# A nanobody against a RidA family protein, edit by edit

A phenylalanine sat in a loop of the target, between a glutamine and an alanine, offering its flat, greasy ring to a binding partner. The target was a RidA family protein from Paraburkholderia, possibly one domain of it, and the binder was a 121-residue nanobody.

Target sequence: MTIQRTETSRRMSQAVRAGNTIYIAGQLAYDNQFADAKTQTTEILDRIDRLLAVHGANRENLVSATVWLSDIRYFHEINEVWDAWVPEGHAPGRACIESKIAFDGYKIEIQAIAYLSSDA

Starting nanobody: EVQLVESGGGLVQPGGSLRLSCAASGSTVSDFNNAWYRQAPGKGRELVAGILRNGTIKYADSVKGRFTISRDNAKNTLYLQMNSLRPEDTAVYYCAFLKISGRTKELEQYWGQGTLVTVSS

The two are predicted to dock like this:
Amino acid sequence: MTIQRTETSRRMSQAVRAGNTIYIAGQLAYDNQFADAKTQTTEILDRIDRLLAVHGANRENLVSATVWLSDIRYFHEINEVWDAWVPEGHAPGRACIESKIAFDGYKIEIQAIAYLSSDA
Amino acid sequence: EVQLVESGGGLVQPGGSLRLSCAASGSTVSDFNNAWYRQAPGKGRELVAGILRNGTIKYADSVKGRFTISRDNAKNTLYLQMNSLRPEDTAVYYCAFLKISGRTKELEQYWGQGTLVTVSS
């Protein structure tokens, strides 16, 4: 067995583990629509923690992250939350860009990839 | 198919009141986060008020204390009570519903066609 899917719908899964690599779908703050960017970031990072744990991983296993901001002015405040969440020495390769998010009321979306080392 | 139809717009004098309605069909209003947006000529669309599935209510600062969002599940309708209207409230008002499925995590968003509110002497 080489592929495991979590929370799968007709068109997407929230997380997919293929071997030692875990792909986390873009996360939105579903419970905090219209809230400030820090609140939305906190919820998104909590969702990522839960999806990683389902597949036997944690924050130290993140290797890649893409952050979309609906407005670049949120950059510093979301980084306050992000920097506190990322384990020292284990920051993933990250892109952070400004883009419209497909659904109104969301200020940030995060997609991530994690990897489980064979010696872990 | 989810359809949203706004009504209740019109011409009103400053200080007056209007009640906007957004009748929904094809789904249940309480399954959604619900919102009213407005767009004045030459400006972007902005949030006026939102009511989330869990009952949390949000207002734009410019309308706090004057506008009230509510919904009536029996009539499957979202409302916006607008009091103490000002000329700067003149805009096309849109209702919007966002459905989030906990099981599928799919997002769907629906918009009405809008209703015009004009606040003028």

All structures and binding effects here were computed, and none was tested experimentally. Residues are numbered sequentially along each chain, without an antibody numbering scheme.

That ring was the target's Phe34, which met the nanobody's CDR1, CDR2 and framework. CDR3 lay against the target's Tyr30, Phe103 and Tyr106 and reached toward Ser9. Each design was built on the current lead, initially the starting nanobody, and compared with it.

## p.Asn33Gln

The binder's Asn33, in CDR1, hydrogen-bonded to the target's Gln33. With glutamine in its place, the design was expected to be a much weaker binder. No reliable pose emerged. Glutamine keeps the amide but adds a carbon, so the hydrogen bond may have depended on the shorter reach.

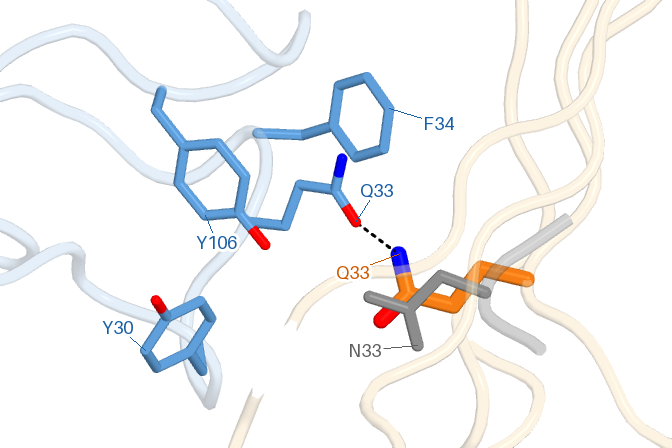
Binder edit p.Asn33Gln near the target's Tyr30, Gln33, Phe34 and Tyr106, with the old side chain gray, the new one orange and target residues blue. Dashes in these pictures mark polar contacts in a single prediction; a bond that most other predictions lack is treated as absent in the text.

## p.Thr104Ser and p.Glu108Leu

In CDR3, Thr104 rested on the target's Ser9, while Glu108 only grazed the target's Phe103. Changing them to serine and leucine gave what was expected to be a far weaker binder. The complex could not be modeled with confidence, leaving it unclear whether the lost methyl group, the lost charge or both mattered.

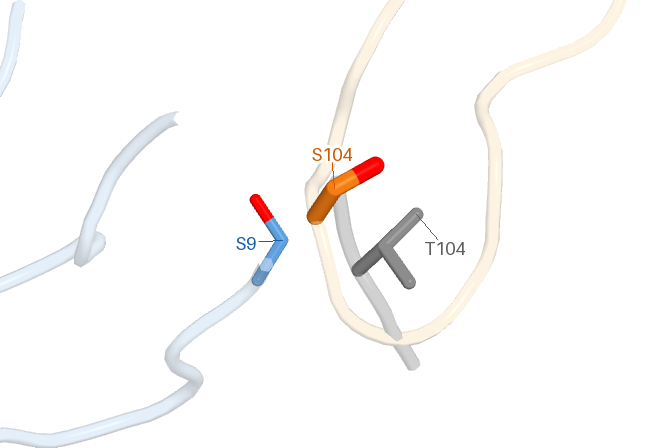
Binder edit p.Thr104Ser beside the target's Ser9.

## p.Gln109Glu

Gln109 of CDR3 lay against the target's Phe103. The glutamate version was expected to bind about as well, and the current lead stayed. Glutamate, nearly identical in shape, touched the same ring, suggesting that this contact tolerated a charge.

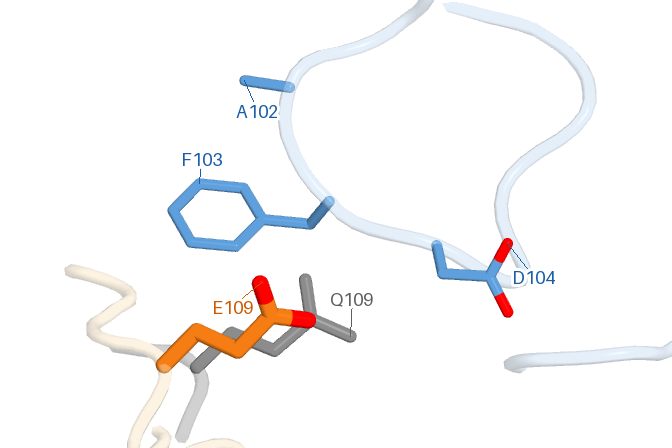
Binder edit p.Gln109Glu with the target's Ala102, Phe103 and Asp104.

## p.Lys58Tyr

Lys58, in CDR2, leaned on the target's Phe34. Tyrosine here was expected to make a stronger binder, and this design became the current lead. The new ring covered the target's Phe34 and Ala35, while the binder's Leu52 gained contact with the target's Gln33. A flat ring probably suited this nonpolar patch better than a flexible, charged chain.

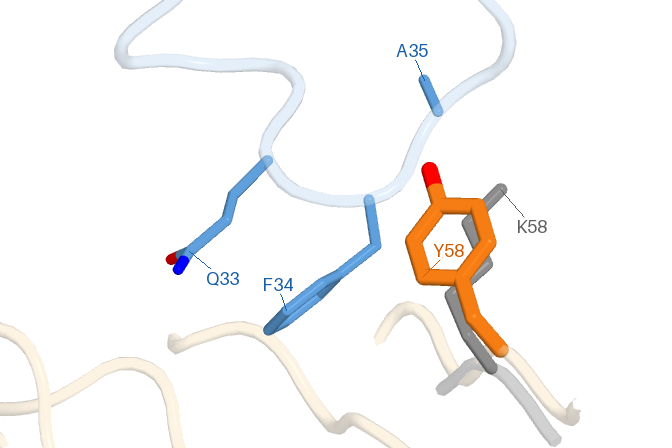
Binder edit p.Lys58Tyr with the target's Gln33, Phe34 and Ala35.

## p.Ala35Asn

The binder's own Ala35, in CDR1, also touched the target's Phe34. A weaker binder was expected when it became asparagine, so alanine stayed. Asparagine still met the ring, but the binder's Tyr58 lost the target's Ala35, and its Lys105 drew away from the target's Tyr30 and Arg47. The larger, polar side chain may have nudged the partners out of register.

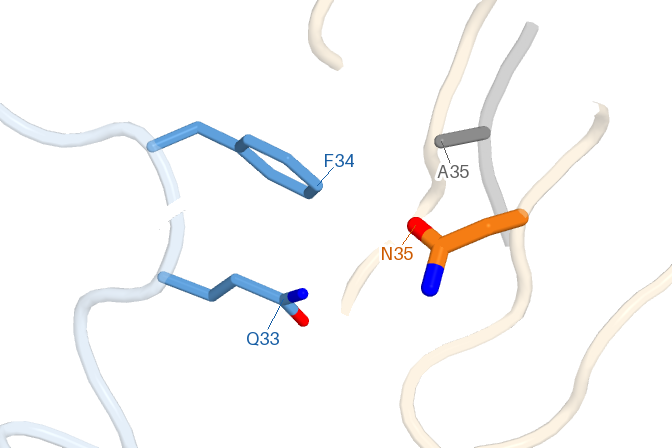
Binder edit p.Ala35Asn next to the target's Gln33 and Phe34.

## p.Arg103Tyr and p.Leu107Thr

Within CDR3, Arg103 brushed the target's Glu7 and Gln14, and Leu107 sat against the target's Tyr30 and Phe103. Together, the edits were expected to yield a much weaker binder. Tyrosine rested on Glu7, but threonine reached only Phe103. Hydrogen bonds also vanished, from the binder's Thr104 backbone to the target's Gln14 and from its Glu106 to the target's Ser9. Threonine may have been too short and polar for these rings, though either edit could have been responsible.

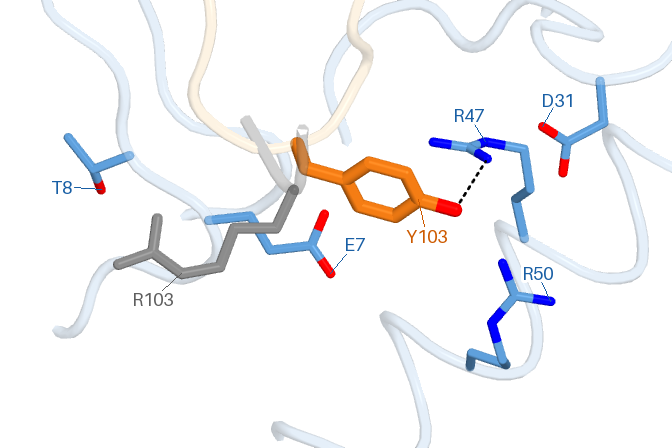
Binder edit p.Arg103Tyr among the target's Glu7, Thr8, Asp31, Arg47 and Arg50.

## p.Leu107Met and p.Gln109Ile

The binder's Leu107 touched the target's Tyr30 and Phe103. Its Gln109 also met Phe103 and, in the current lead, hydrogen-bonded to the backbone of the target's Asp104. With methionine and isoleucine, the design was expected to be a stronger binder, and both edits were carried forward.

Methionine spread across the target's Leu28, Tyr30, Phe103 and Tyr106. Isoleucine kept Phe103 but gave up the hydrogen bond. The framework's Tyr37 gained a hydrogen bond to Asp104, while the binder's Trp111 and Leu52 lost touch with the target's Asp104 and Gln33, respectively. Fuller coverage of the hydrophobic cluster plausibly helped, but neither edit was tested alone.

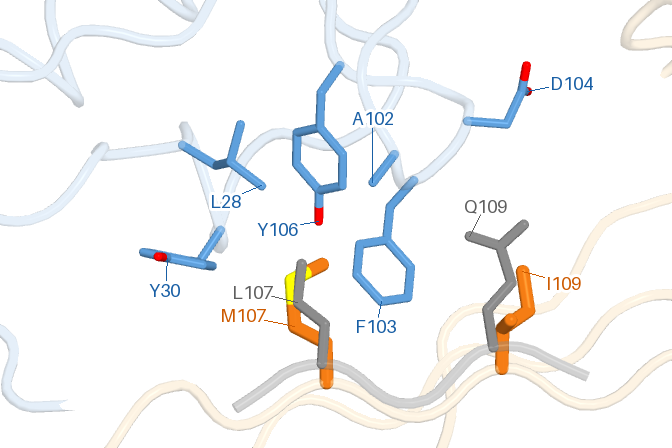
Binder edits p.Leu107Met and p.Gln109Ile with the target's Leu28, Tyr30, Ala102, Phe103, Asp104 and Tyr106.

## p.Glu106Phe

Glu106, in CDR3, formed a salt bridge with the target's Arg10 in the current lead. Phenylalanine was expected to leave a far weaker binder. Its placement on the target was uncertain. An acid likely suited this arginine-bearing loop better than a bulky neutral ring, although the salt bridge varied between models.

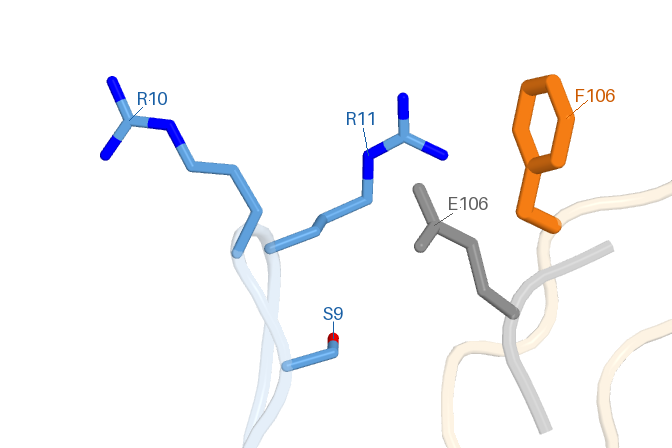
Binder edit p.Glu106Phe near the target's Ser9, Arg10 and Arg11.

## p.Lys99Tyr

Lys99 of CDR3 had no consistent contact with the target. The tyrosine design was expected to be a stronger binder and took over as the current lead. Tyrosine made no lasting contact either, so the interface did not explain the gain. An effect on the shape of CDR3 was one possibility.

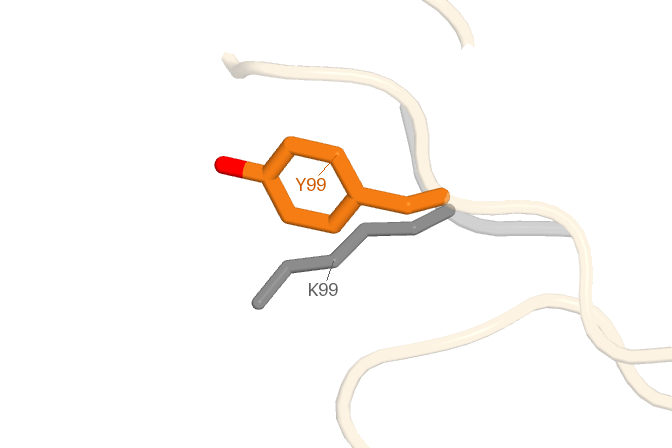
Binder edit p.Lys99Tyr, with no target residue close enough to draw.

## p.Tyr58His

The binder's Tyr58 covered the target's Phe34 and Ala35. Histidine was expected to make neither a stronger nor a weaker binder, so tyrosine remained. The smaller ring kept both contacts and added a hydrogen bond to the backbone of the target's Gln33. Having a ring here seemed to matter more than which ring it was.

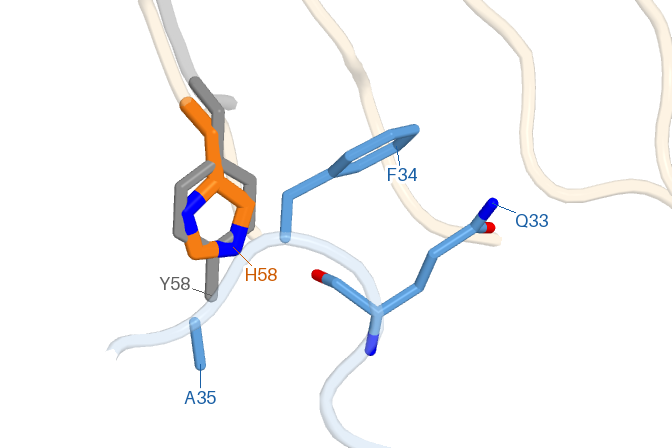
Binder edit p.Tyr58His with the target's Gln33, Phe34 and Ala35.

## p.Leu52Phe

Leu52, in CDR2, nestled against the target's Gln33 and Phe34 in the current lead. Swapping in phenylalanine produced what was expected to be a much weaker binder. Those contacts survived, and the binder's Glu106 and Glu108 gained salt bridges to the target's Arg11. However, its Tyr58 lost the target's Ala35, and its Leu98 lost the target's Tyr106. The rigid ring probably shifted the nanobody at the expense of packing elsewhere.

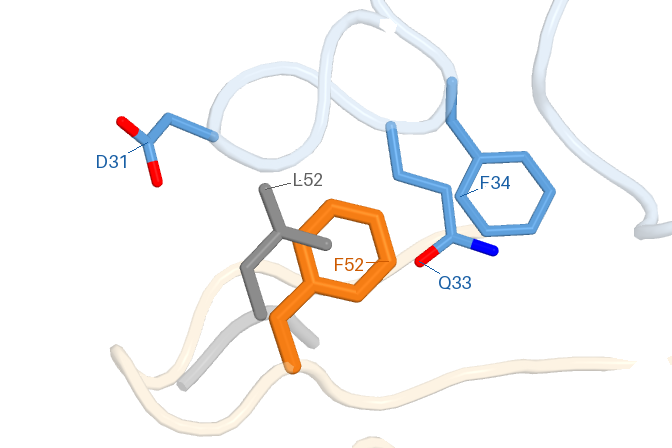
Binder edit p.Leu52Phe beside the target's Asp31, Gln33 and Phe34.

## p.Asn33Val

The binder's Asn33 still hydrogen-bonded to the target's Gln33. With valine, a far weaker binder was expected. Valine cannot make that bond and hardly reached Gln33. The binder's Tyr58 and Leu98 again lost the target's Ala35 and Tyr106, despite new salt bridges to the target's Arg11 and contact between framework Leu47 and the target's Asp104. Taken with the glutamine result, this suggested that both polarity and length mattered.

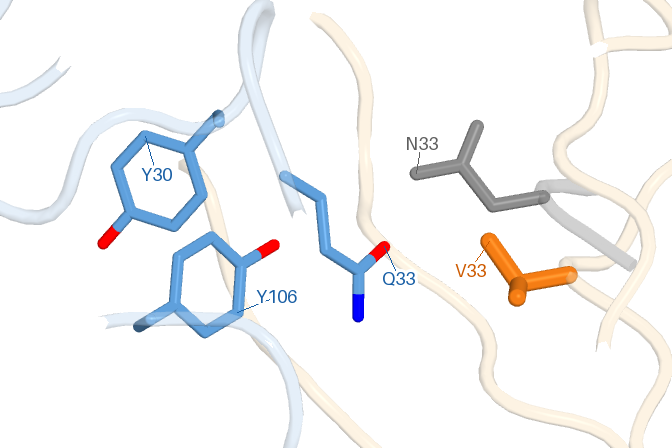
Binder edit p.Asn33Val near the target's Tyr30, Gln33 and Tyr106.

## p.Tyr58Arg and p.Ile109Thr

The binder's Tyr58 lay over the target's Phe34 and Ala35, and its Ile109 against the target's Phe103. Arginine and threonine in their places were expected to give a much weaker binder. Arginine retained both contacts, but threonine scarcely touched Phe103, and the binder's Leu98 lost the target's Phe103 and Tyr106. Loosened packing around those rings was a plausible cause, though the edits could not be separated.

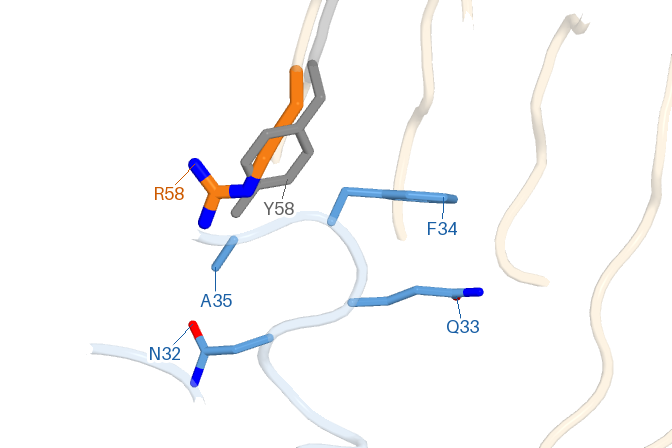
Binder edit p.Tyr58Arg with the target's Asn32, Gln33, Phe34 and Ala35.

## p.Leu52His

The binder's Leu52 bridged the target's Gln33 and Phe34. The histidine design was expected to be a far weaker binder. Histidine hydrogen-bonded to the backbone of the target's Tyr30 and touched its Asp31 and Gln33, but left Phe34. The binder's Leu47 gained the target's Asp104, while its Tyr58 and Leu98 lost the target's Ala35 and Tyr106. Polar or nonpolar, a ring apparently fitted here less well than leucine.

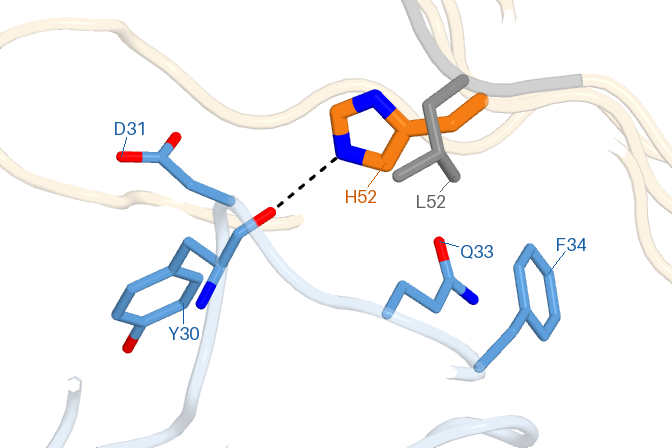
Binder edit p.Leu52His among the target's Tyr30, Asp31, Gln33 and Phe34.

## p.Met107Phe

The binder's Met107 spanned the target's Leu28, Tyr30, Phe103 and Tyr106. Phenylalanine was expected to make a much weaker binder. It touched the same residues, but the binder's Leu98 lost Tyr106, and its Thr104 lost the target's Glu7. Methionine could presumably bend into a space where a stiff ring displaced its neighbors.

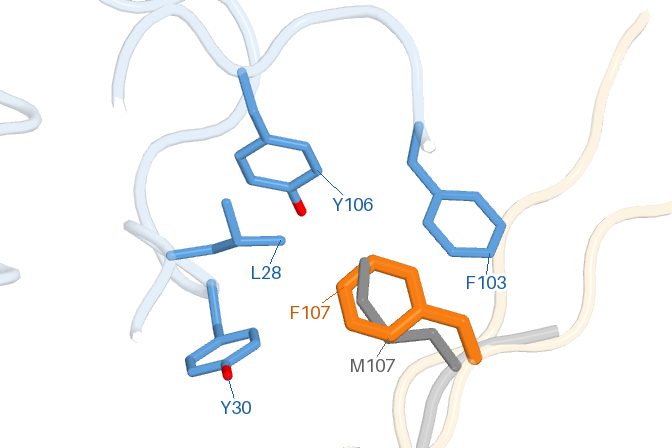
Binder edit p.Met107Phe with the target's Leu28, Tyr30, Phe103 and Tyr106.

## What the target wanted

The best design carried p.Lys58Tyr, p.Lys99Tyr, p.Leu107Met and p.Gln109Ile. It was expected to be a far stronger binder than the starting nanobody, and its interface was modeled with confidence.

Final nanobody: EVQLVESGGGLVQPGGSLRLSCAASGSTVSDFNNAWYRQAPGKGRELVAGILRNGTIYYADSVKGRFTISRDNAKNTLYLQMNSLRPEDTAVYYCAFLYISGRTKEMEIYWGQGTLVTVSS

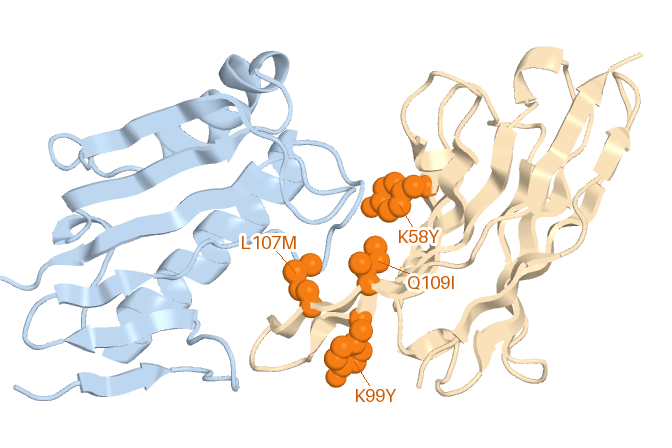
The whole final complex, with the target pale blue, the binder pale orange and side chains that differ from the start as orange spheres.

Around the target's Gln33 and Phe34, the predictions favored a short amide at binder position 33, a small alanine at 35, leucine at 52 and a tyrosine or histidine ring at 58. Against the target's Leu28, Tyr30, Phe103 and Tyr106, they favored flexible methionine at 107, paired with isoleucine at 109. The binder's Leu98, Ile100, Leu47 and Tyr37 also supported the interface but were never varied. Glutamate was preferred at 106, near the target's arginines, and tyrosine at 99 for reasons the contacts left open.

The predictions argued against rings at binder positions 52, 106 and 107, replacing Asn33 and enlarging Ala35. Threonine at 107 or 109 also looked unfavorable, though only in paired edits. New salt bridges and hydrogen bonds did not rescue designs that lost nonpolar packing.